A protein surface that sets exposed hydrophobic side chains beside acidic ones poses two problems at once. A binder has to cover the nonpolar groups without leaving the neighbouring carboxylates stripped of water and short of partners. Such a site occurs on the 16S rRNA aminocarboxypropyltransferase of an unclassified Thermoplasmatales organism, and the binder here is a nanobody. All structures and outcomes are computed, so each gain or loss in binding is a prediction that no experiment has checked.

The target sequence is: MLDADDAIQKPRILFAYLGEDDPTKSTMLKLKRFGLAEKTGMKKISQTLSLTPFADVFVTPADSAIILERGISVIDGSWARIEGIRNLRMRFPRKLPLLVPANPVNFGKPGKLSSVEAIAAALYICGFRSSSTLVLSKFNWGMQFLKVNMEPLEEYSSCSSQEDVTKAESLFF

The starting nanobody is: QVQLVESGGGLVQAGGSLRLSCAASGSTSLFGSMGWYRQAPGKQRELVAAIKAFIGAEYADSVKGRFTLSRDNAKNTVYLQMNSLKPEDTAVYYCNVRRRKDYWGQGTQVTVSS

Backbone model:
């Protein structure tokens, strides 16, 4: 029998860190320092819902069960190092539809999300809004990400098919 | 309920310029697309220019280089700068805004005399 605290579940957030010359730039290492994300290896990542730009399948609300059961993950590192893993097999690879980043490195450049923005977007789309807000709250630009993307995220969170996501994306992009 | 307030139409000589404006009020939502269509007598309504919330504008071939569309997302307002006007640009111009549903203005007449 689950007690009352076990009835409230938050998705596990995981990442594989491929390295950066300046680790203070990693949004996922920052989340780890706050106890909000777990660093792990690629074997574990492959068994989660994995956010990757190389996936053919958009995140939809239907993915919430996978996220609750297995966790959600991202591979955190430079673009060159991420490109080197393009062909790794993932069990549940997902991509995000277009969104506008608020992080200072890629501000305003659709699709160029930081790792925390990608995680927060997927959590929002899948109905884990408290978790999405919480991870973004650790960044001074984090709440701006939700403000800028409120309408796209609401449209994506109402999608039930891949075609719905494409149509929703085309409303704004 | 969304209301569209159009302005800027009128009569102008060929080679002249006009600036159309359309403000969408009565909605707090960001519209995904804003723009202008036009309809000349006896013709179907055609796209002139449209701009989405987060990417640049698209234009009908007949107006590229002469017309410039811009939008102010905070005010839900779209502007069409029409330069080098030609008699074939004569039409009723309709503001269009879209987020799952199309909303249309009442139209404003643009007449380009030779």
């Amino acid at each position: 029998m689950l007690d009352a605290d076990d009835a409230i579940q938050k998705p596990r957030i995981l990442f594989a860190y491929l390295g950066e010359d300046d680790p203070t730039k990693s949004t996922m290492l920052k989340l780890k320092r706050f106890g909000l994300a777990e660093k792990t290896g690629m074997k574990k990542i492959s068994q989660t819902l994995s956010l990757t730009p190389f996936a053919d399948v958009f995140v939809t609300p239907a993915d919430s069960a996978i996220i609750l059961e297995r966790g959600i993950s991202v591979i955190d590192g430079s673009w060159a190092r991420i490109e080197g893993i393009r062909n790794l097999r993932m069990r549940f690879p997902r991509k995000l539809p277009l969104l506008v980043p608020a992080n200072p490195v890629n501000f305003g450049k659709p699709g160029k999300l930081s790792s925390v923005e990608a995680i927060a977007a997927a959590l929002y789309i899948c109905g884990f809004r408290s978790s999405s807000t919480l991870v973004l709250s650790k960044f001074n630009w984090g709440m701006q990400f939700l403000k800028v993307n409120m309408e796209p995220l609401e449209e994506y969170s109402s999608c039930s098919s891949q075609e719905d996501v494409t149509k929703a994306e085309s409303l704004f992009f | 309920q969304v209301q569209l307030v159009e302005s800027g139409g009128g009569l102008v000589q060929a080679g002249g310029s006009l600036r159309l404006s359309c403000a969408a009020s009565g909605s707090t939502s960001l519209f995904g697309s804003m723009g202008w269509y036009r309809q000349a007598p006896g013709k179907q309504r055609e796209l002139v220019a449209a701009i989405k919330a987060f990417i640049g504008a698209e234009y009908a071939d007949s107006v590229k280089g002469r017309f410039t569309l811009s939008r102010d997302n905070a005010k839900n307002t779209v502007y069409l700068q029409m330069n080098s006007l030609k008699p074939e640009d004569t039409a009723v111009y309709y503001c269009n805004v879209r987020r799952r549903k199309d909303y249309w203005g009442q139209g404003t007449q643009v007449t380009v005399s030779s």

Residues are numbered sequentially along each chain, not by an antibody scheme. On the target, Val100, Pro152, Leu171 and the terminal Phe172 and Phe173 supply nonpolar surface, while the helical Glu151 and Glu155 supply charge. The nanobody's CDR2 loop initially faces the phenylalanines, and Arg99 and Arg100 of CDR3 form salt bridges with Glu155. Each mutant is made from, and compared with, the best design so far, called the incumbent.

The first mutant combines Ser29 to Asp with Gly32 to Lys, both in CDR1, and is expected to be a weaker binder. Ser29 only grazes the target's Glu151, and Gly32 lies at the edge of its Leu171 and Phe172. The mutant has no reliable docked arrangement, so its contacts cannot be read. An acid beside an acid and a long charged chain beside nonpolar groups are both plausible liabilities.

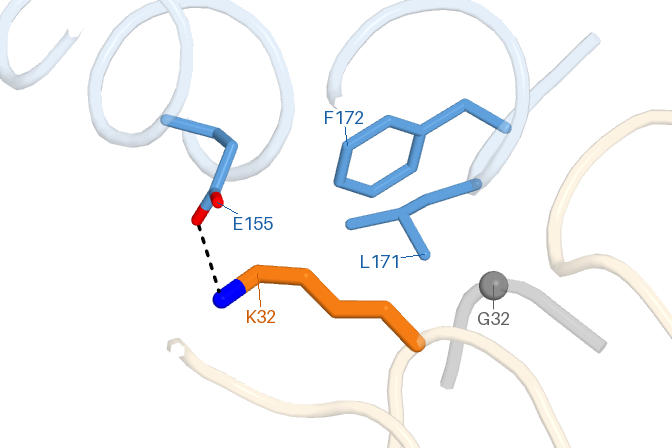
Gly32 to Lys is shown with Glu155, Leu171 and Phe172, with the old side chain in gray, the new in orange and target residues in blue. The close-ups each come from a single predicted structure, whose polar contacts are dashed; the discussion ignores those that don't recur across predictions.

Changing Phe54 to Asn in CDR2 is predicted to be damaging. The original ring rests against the target's Val100, Pro152, Phe172 and Phe173, while its backbone hydrogen-bonds to that of Phe172. With asparagine, the placement of the nanobody becomes uncertain. A small polar amide is probably a poor cover for so much hydrocarbon.

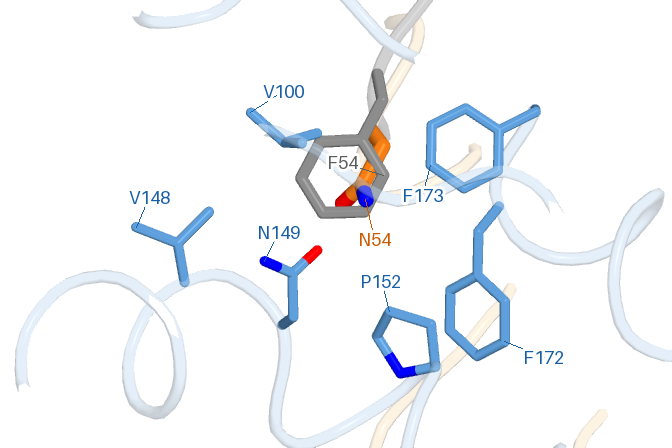
Phe54 to Asn is shown with the target's Val100, Pro152, Phe172 and Phe173.

At the next CDR2 position, Ile55 to Phe gives what is expected to be a weaker binder. Isoleucine lies against the target's Phe173, and pairing two rings might seem attractive, but no dependable complex emerges. The loop may be unable to accommodate more bulk here.

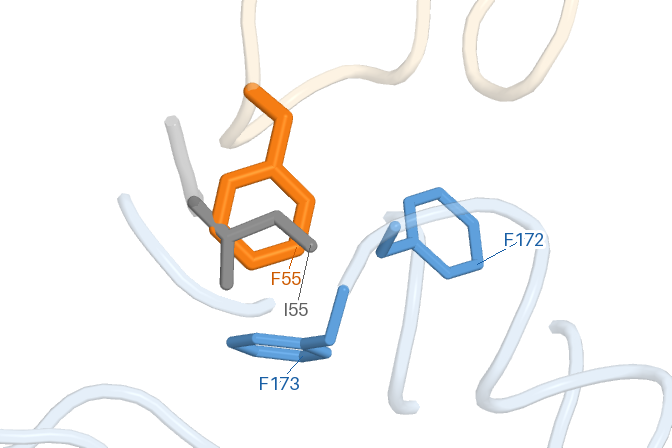
Ile55 to Phe is shown beside the target's Phe172 and Phe173.

The substitution Lys52 to Phe, also in CDR2, is predicted to be severely damaging. Lysine does two jobs, lying along the target's Phe172 and Phe173 and hydrogen-bonding to the backbone of Ser170. A phenyl ring offers nonpolar surface but no side-chain donor, which may be why this mutant finds no convincing position.

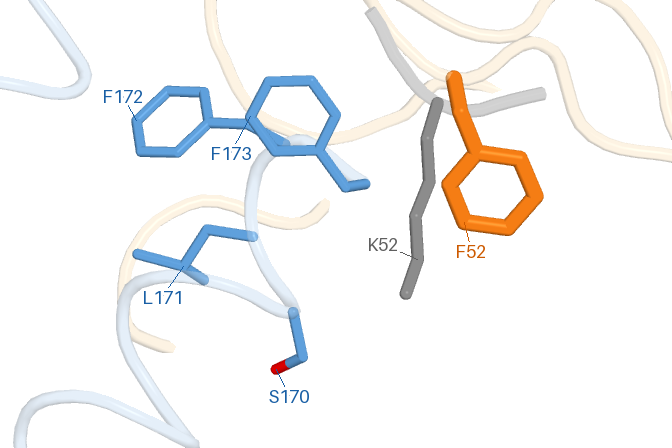
Lys52 to Phe is shown with target residues Ser170 through Phe173.

Back in CDR1, Gly32 to Leu is predicted to be damaging. Glycine scarcely reaches the target's Leu171 and Phe172, and leucine would match them chemically, yet the model cannot place the mutant with assurance. A light contact need not mean there is room for a branched side chain.

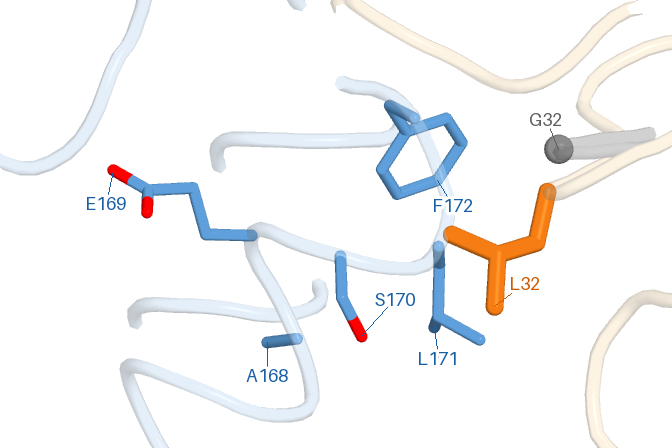
Gly32 to Leu, laid onto the incumbent's pose, is shown with target residues Ala168 through Phe172.

With Gly32 to Ser, the nanobody is again expected to be a weaker binder, and its docking is unresolved. Serine is small, so bulk is a less persuasive explanation. Its hydroxyl may be ill suited to the target's Leu171 and Phe172, though no contact confirms this.

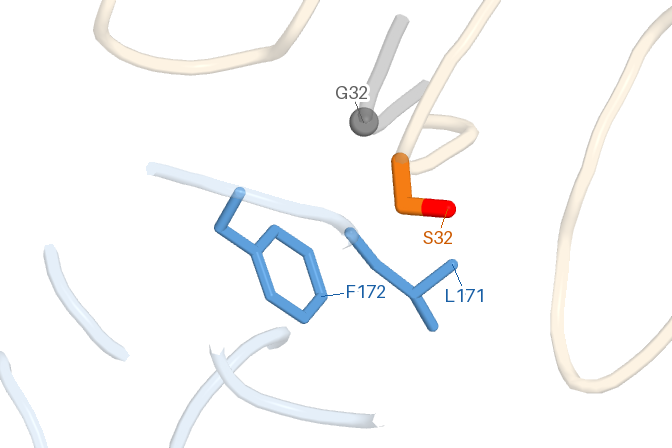
Gly32 to Ser is shown near the target's Leu171 and Phe172.

Pairing Ser33 to Gln in CDR1 with Phe54 to Gly in CDR2 is predicted to be damaging. Ser33 only brushes the target's Leu171, whereas glycine at 54 removes an entire ring from the hydrophobic patch. That loss is the likelier cause, but the two effects are not separated and the bound geometry is uncertain.

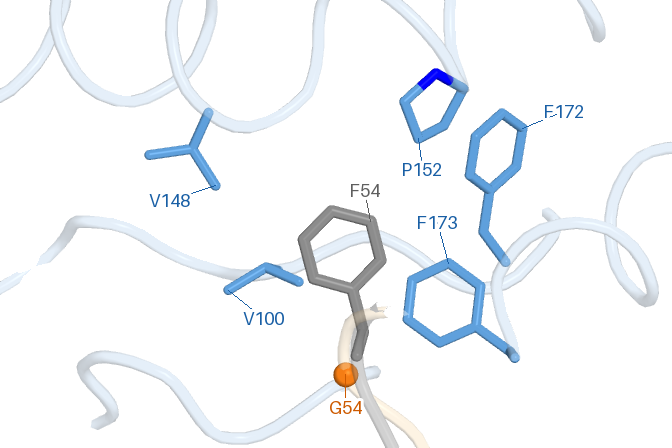
Phe54 to Gly, laid onto the incumbent's pose, is shown with the target's Val100, Pro152, Phe172 and Phe173.

Phe54 to Ser, made alone, is expected to yield a much weaker binder. Serine cannot span the target surface from Val100 to Phe173, and no trustworthy complex results. It retains the backbone groups that could bond to Phe172, so the side chain appears to matter in its own right.

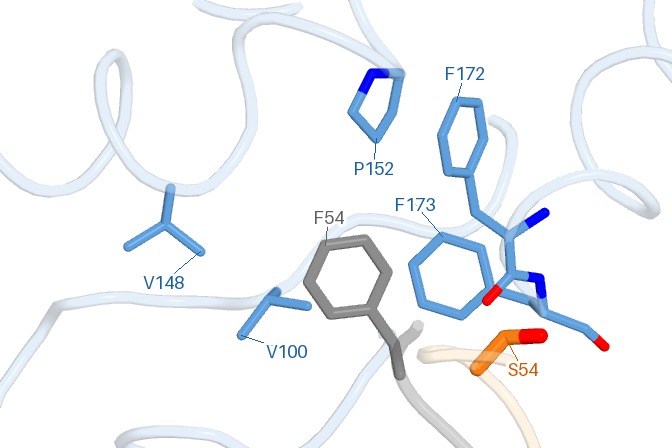
Phe54 to Ser, laid onto the incumbent's pose, is shown with the target's Val100, Pro152, Phe172 and Phe173.

The CDR2 double mutant Ala53 to Met and Phe54 to Ile is predicted to be damaging. Ala53 makes only glancing contact with the target's Phe172, and although both new residues are nonpolar, the mutant has no settled position. Isoleucine may fail to replace the flat ring, or methionine may crowd the loop. Hydrophobicity alone does not seem to suffice.

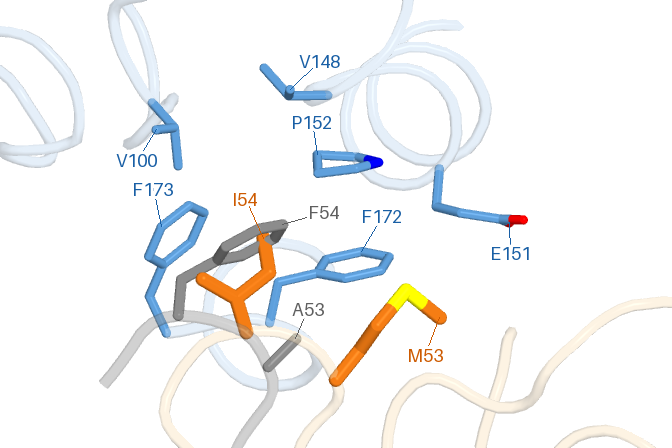
Ala53 to Met and Phe54 to Ile are shown with target residues including Val100, Pro152, Phe172 and Phe173.

Turning Leu30 to Asp in CDR1 produces a mutant expected to be a weaker binder. Leucine leans on the target's Glu151, whose side chain has a hydrocarbon stem as well as a charged tip. The aspartate mutant cannot be docked reliably, perhaps because a charged group is a poor replacement for that nonpolar surface, especially beside a like charge.

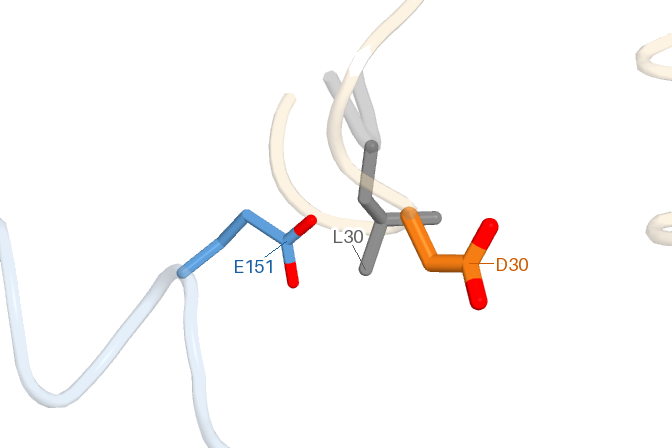
Leu30 to Asp, laid onto the incumbent's pose, is shown with the target's Glu151.

Gly32 to Phe is predicted to be damaging. An aromatic ring in this part of CDR1 could in principle join the target's Leu171 and Phe172, but the model offers no credible arrangement. As with leucine, the side chain may simply be too large.

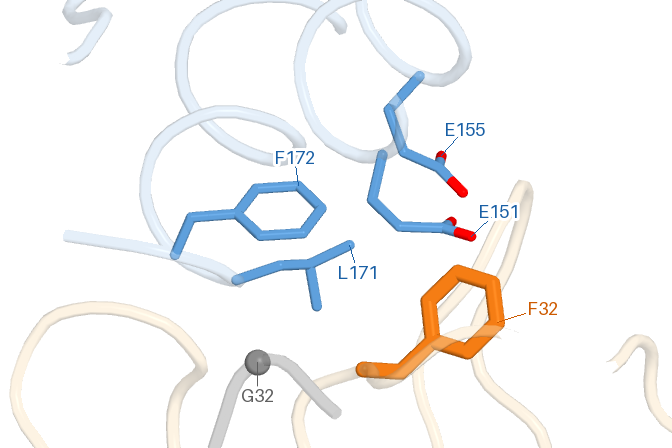
Gly32 to Phe is shown with the target's Glu151, Glu155, Leu171 and Phe172.

Combining Gly32 to Ala in CDR1 with Arg99 to Tyr in CDR3 is predicted to be highly advantageous. Arg99 lay against the target's Glu151 and Glu155 and formed a salt bridge with the latter. Tyr99 instead hydrogen-bonds to Glu151 and rests on Phe172, so its hydroxyl and ring appear to serve both halves of the site. Ala32 makes no persistent contact.

Elsewhere, the nanobody's Phe31 gains contact with Val100, Pro152 and Phe173. Its Lys52 leaves Phe172, and its Phe54 loses both Pro152 and the backbone bond to Phe172. Neither substitution is tested alone, so the credit belongs to the pair, and both are carried forward in the new incumbent.

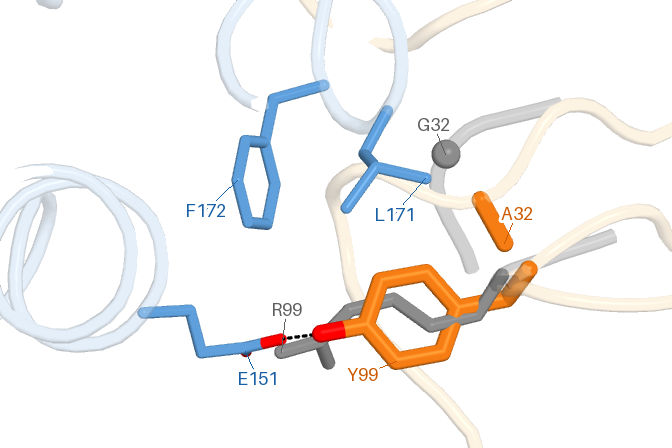
Arg99 to Tyr and Gly32 to Ala are shown with the target's Glu151, Leu171 and Phe172, the earlier binder being laid onto the new pose.

On this background, Leu30 to Arg is expected to give a much weaker binder. Leu30 now has no lasting contact with the target, and although arginine might be thought to complement Glu151, the mutant's placement is unresolved. Contacts do not explain the loss. Since charges of both signs fare poorly here, leucine may help maintain the shape of CDR1.

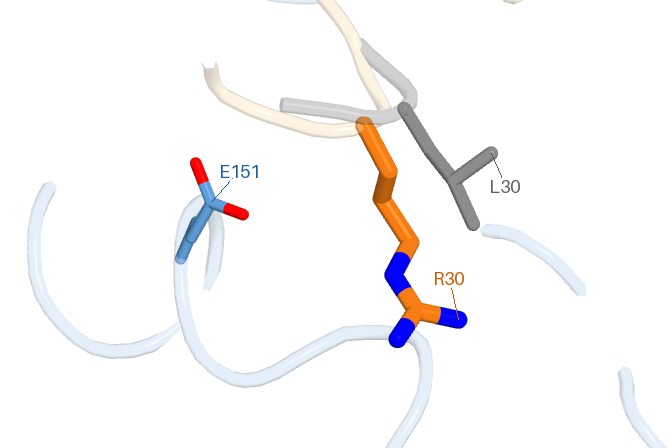
Leu30 to Arg, laid onto the incumbent's pose, is shown with the target's Glu151.

Ile55 to Gly in CDR2 is predicted to be strongly advantageous. The side-chain contact with the target's Phe173 gives way to a hydrogen bond between the backbones of Gly55 and the target's Phe172, and the nanobody shifts. Its Leu30 now lies against Glu151 and bonds to it through the backbone, and its Ala32 meets Leu171, while its Phe31 withdraws from Val100, Pro152 and Phe172.

Glycine lacks a side chain and adopts backbone angles difficult for other residues, which probably lets the loop approach more closely. That reading also fits the poor result with phenylalanine here. The mutant becomes the incumbent, carrying Ala32, Gly55 and Tyr99.

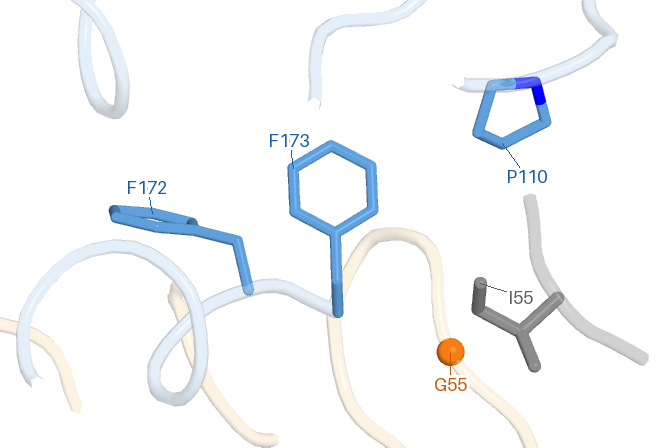
Ile55 to Gly is shown with the target's Pro110, Phe172 and Phe173.

Reverting Ala32 to Gly together with changing Met34 to Ser, both in CDR1, is predicted to be very damaging. The alanine methyl now sits against the target's Leu171 and Phe172, whereas Met34 has no regular contact. The mutant lacks a dependable docking. Losing the methyl may leave a gap, but residue 34 usually points into a nanobody's core, so serine could equally unsettle the loop.

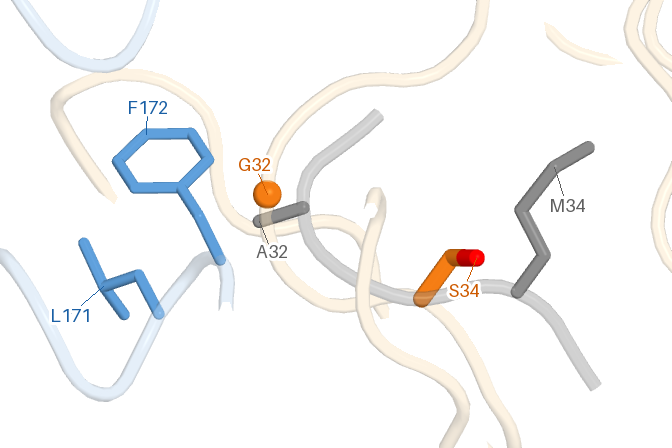
Ala32 to Gly and Met34 to Ser are shown with the target's Leu171 and Phe172.

Ser29 to Asp, this time alone, is expected to make a far weaker binder. Both the old and new CDR1 residues just graze the target's Glu151, and the nanobody's Thr28 even gains a hydrogen bond to it. These contacts do not account for the loss, although repulsion between nearby carboxylates, which needs no direct touch, could contribute.

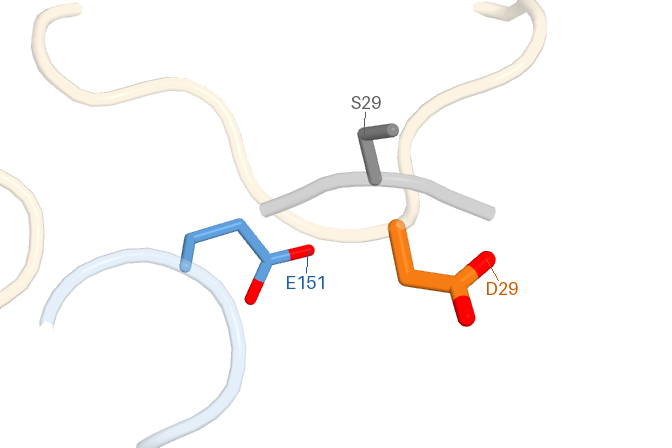
Ser29 to Asp is shown near the target's Glu151.

Joining Ser29 to Asn in CDR1 with Lys52 to Ala in CDR2 is predicted to be severely damaging. Ser29 is marginal to the target's Glu151, but Lys52 now runs along Ser170, Leu171, Phe172 and Phe173 and bonds to the Ser170 backbone. Alanine can do neither, and no reliable complex is found. The lost lysine is the natural suspect, though asparagine may share the blame.

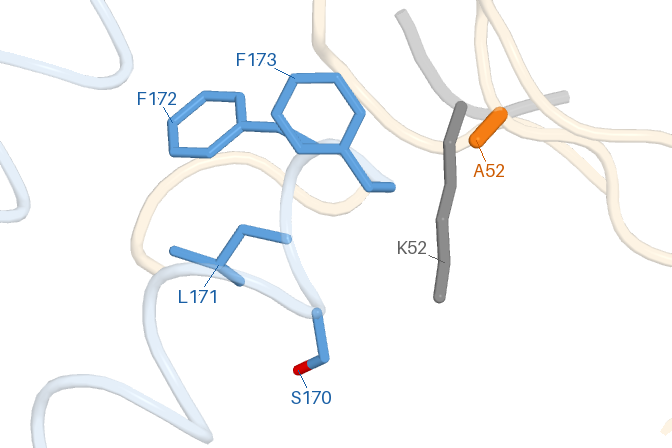
Lys52 to Ala is shown with target residues Ser170 through Phe173.

The best design overall thus carries Gly32 to Ala, Ile55 to Gly and Arg99 to Tyr. Its interface is modelled with confidence, and it is expected to be a much stronger binder than the starting nanobody.

Its sequence is: QVQLVESGGGLVQAGGSLRLSCAASGSTSLFASMGWYRQAPGKQRELVAAIKAFGGAEYADSVKGRFTLSRDNAKNTVYLQMNSLKPEDTAVYYCNVRYRKDYWGQGTQVTVSS

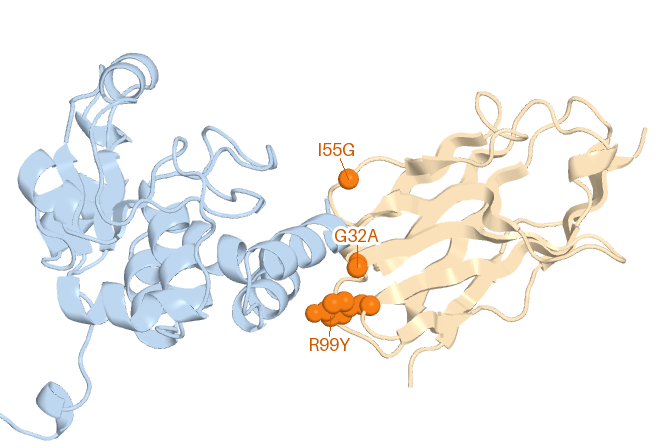
The whole final complex is shown with the target in pale blue, the nanobody in pale orange and side chains that differ from the start as orange spheres.

The predictions favor a binder that grips the end of the target chain through both side chains and backbone. At nanobody position 54 they favor an aromatic ring, which in the final model covers the target's Val100, Val148, Phe172 and Phe173. Position 52 suits a long chain ending in a donor for the Ser170 backbone, as lysine provides. Position 55 suits glycine, whose backbone joins that of Phe54 in bonding to Phe172. At position 32, a methyl group fits against Leu171 and Phe172, though alanine is never assessed in isolation.

On the acidic side, the favored arrangement has Leu30 against the target's Glu151 and Arg100 in a salt bridge with Glu155, although no mutant tests that arginine. Tyr99 links the two regions, touching both glutamates and Phe172 and, in the final model, hydrogen-bonding to Glu155. The predictions argue against an acid at 29, either charge at 30, bulky or polar side chains at 32, added bulk at 55, and removal of Lys52 or Phe54.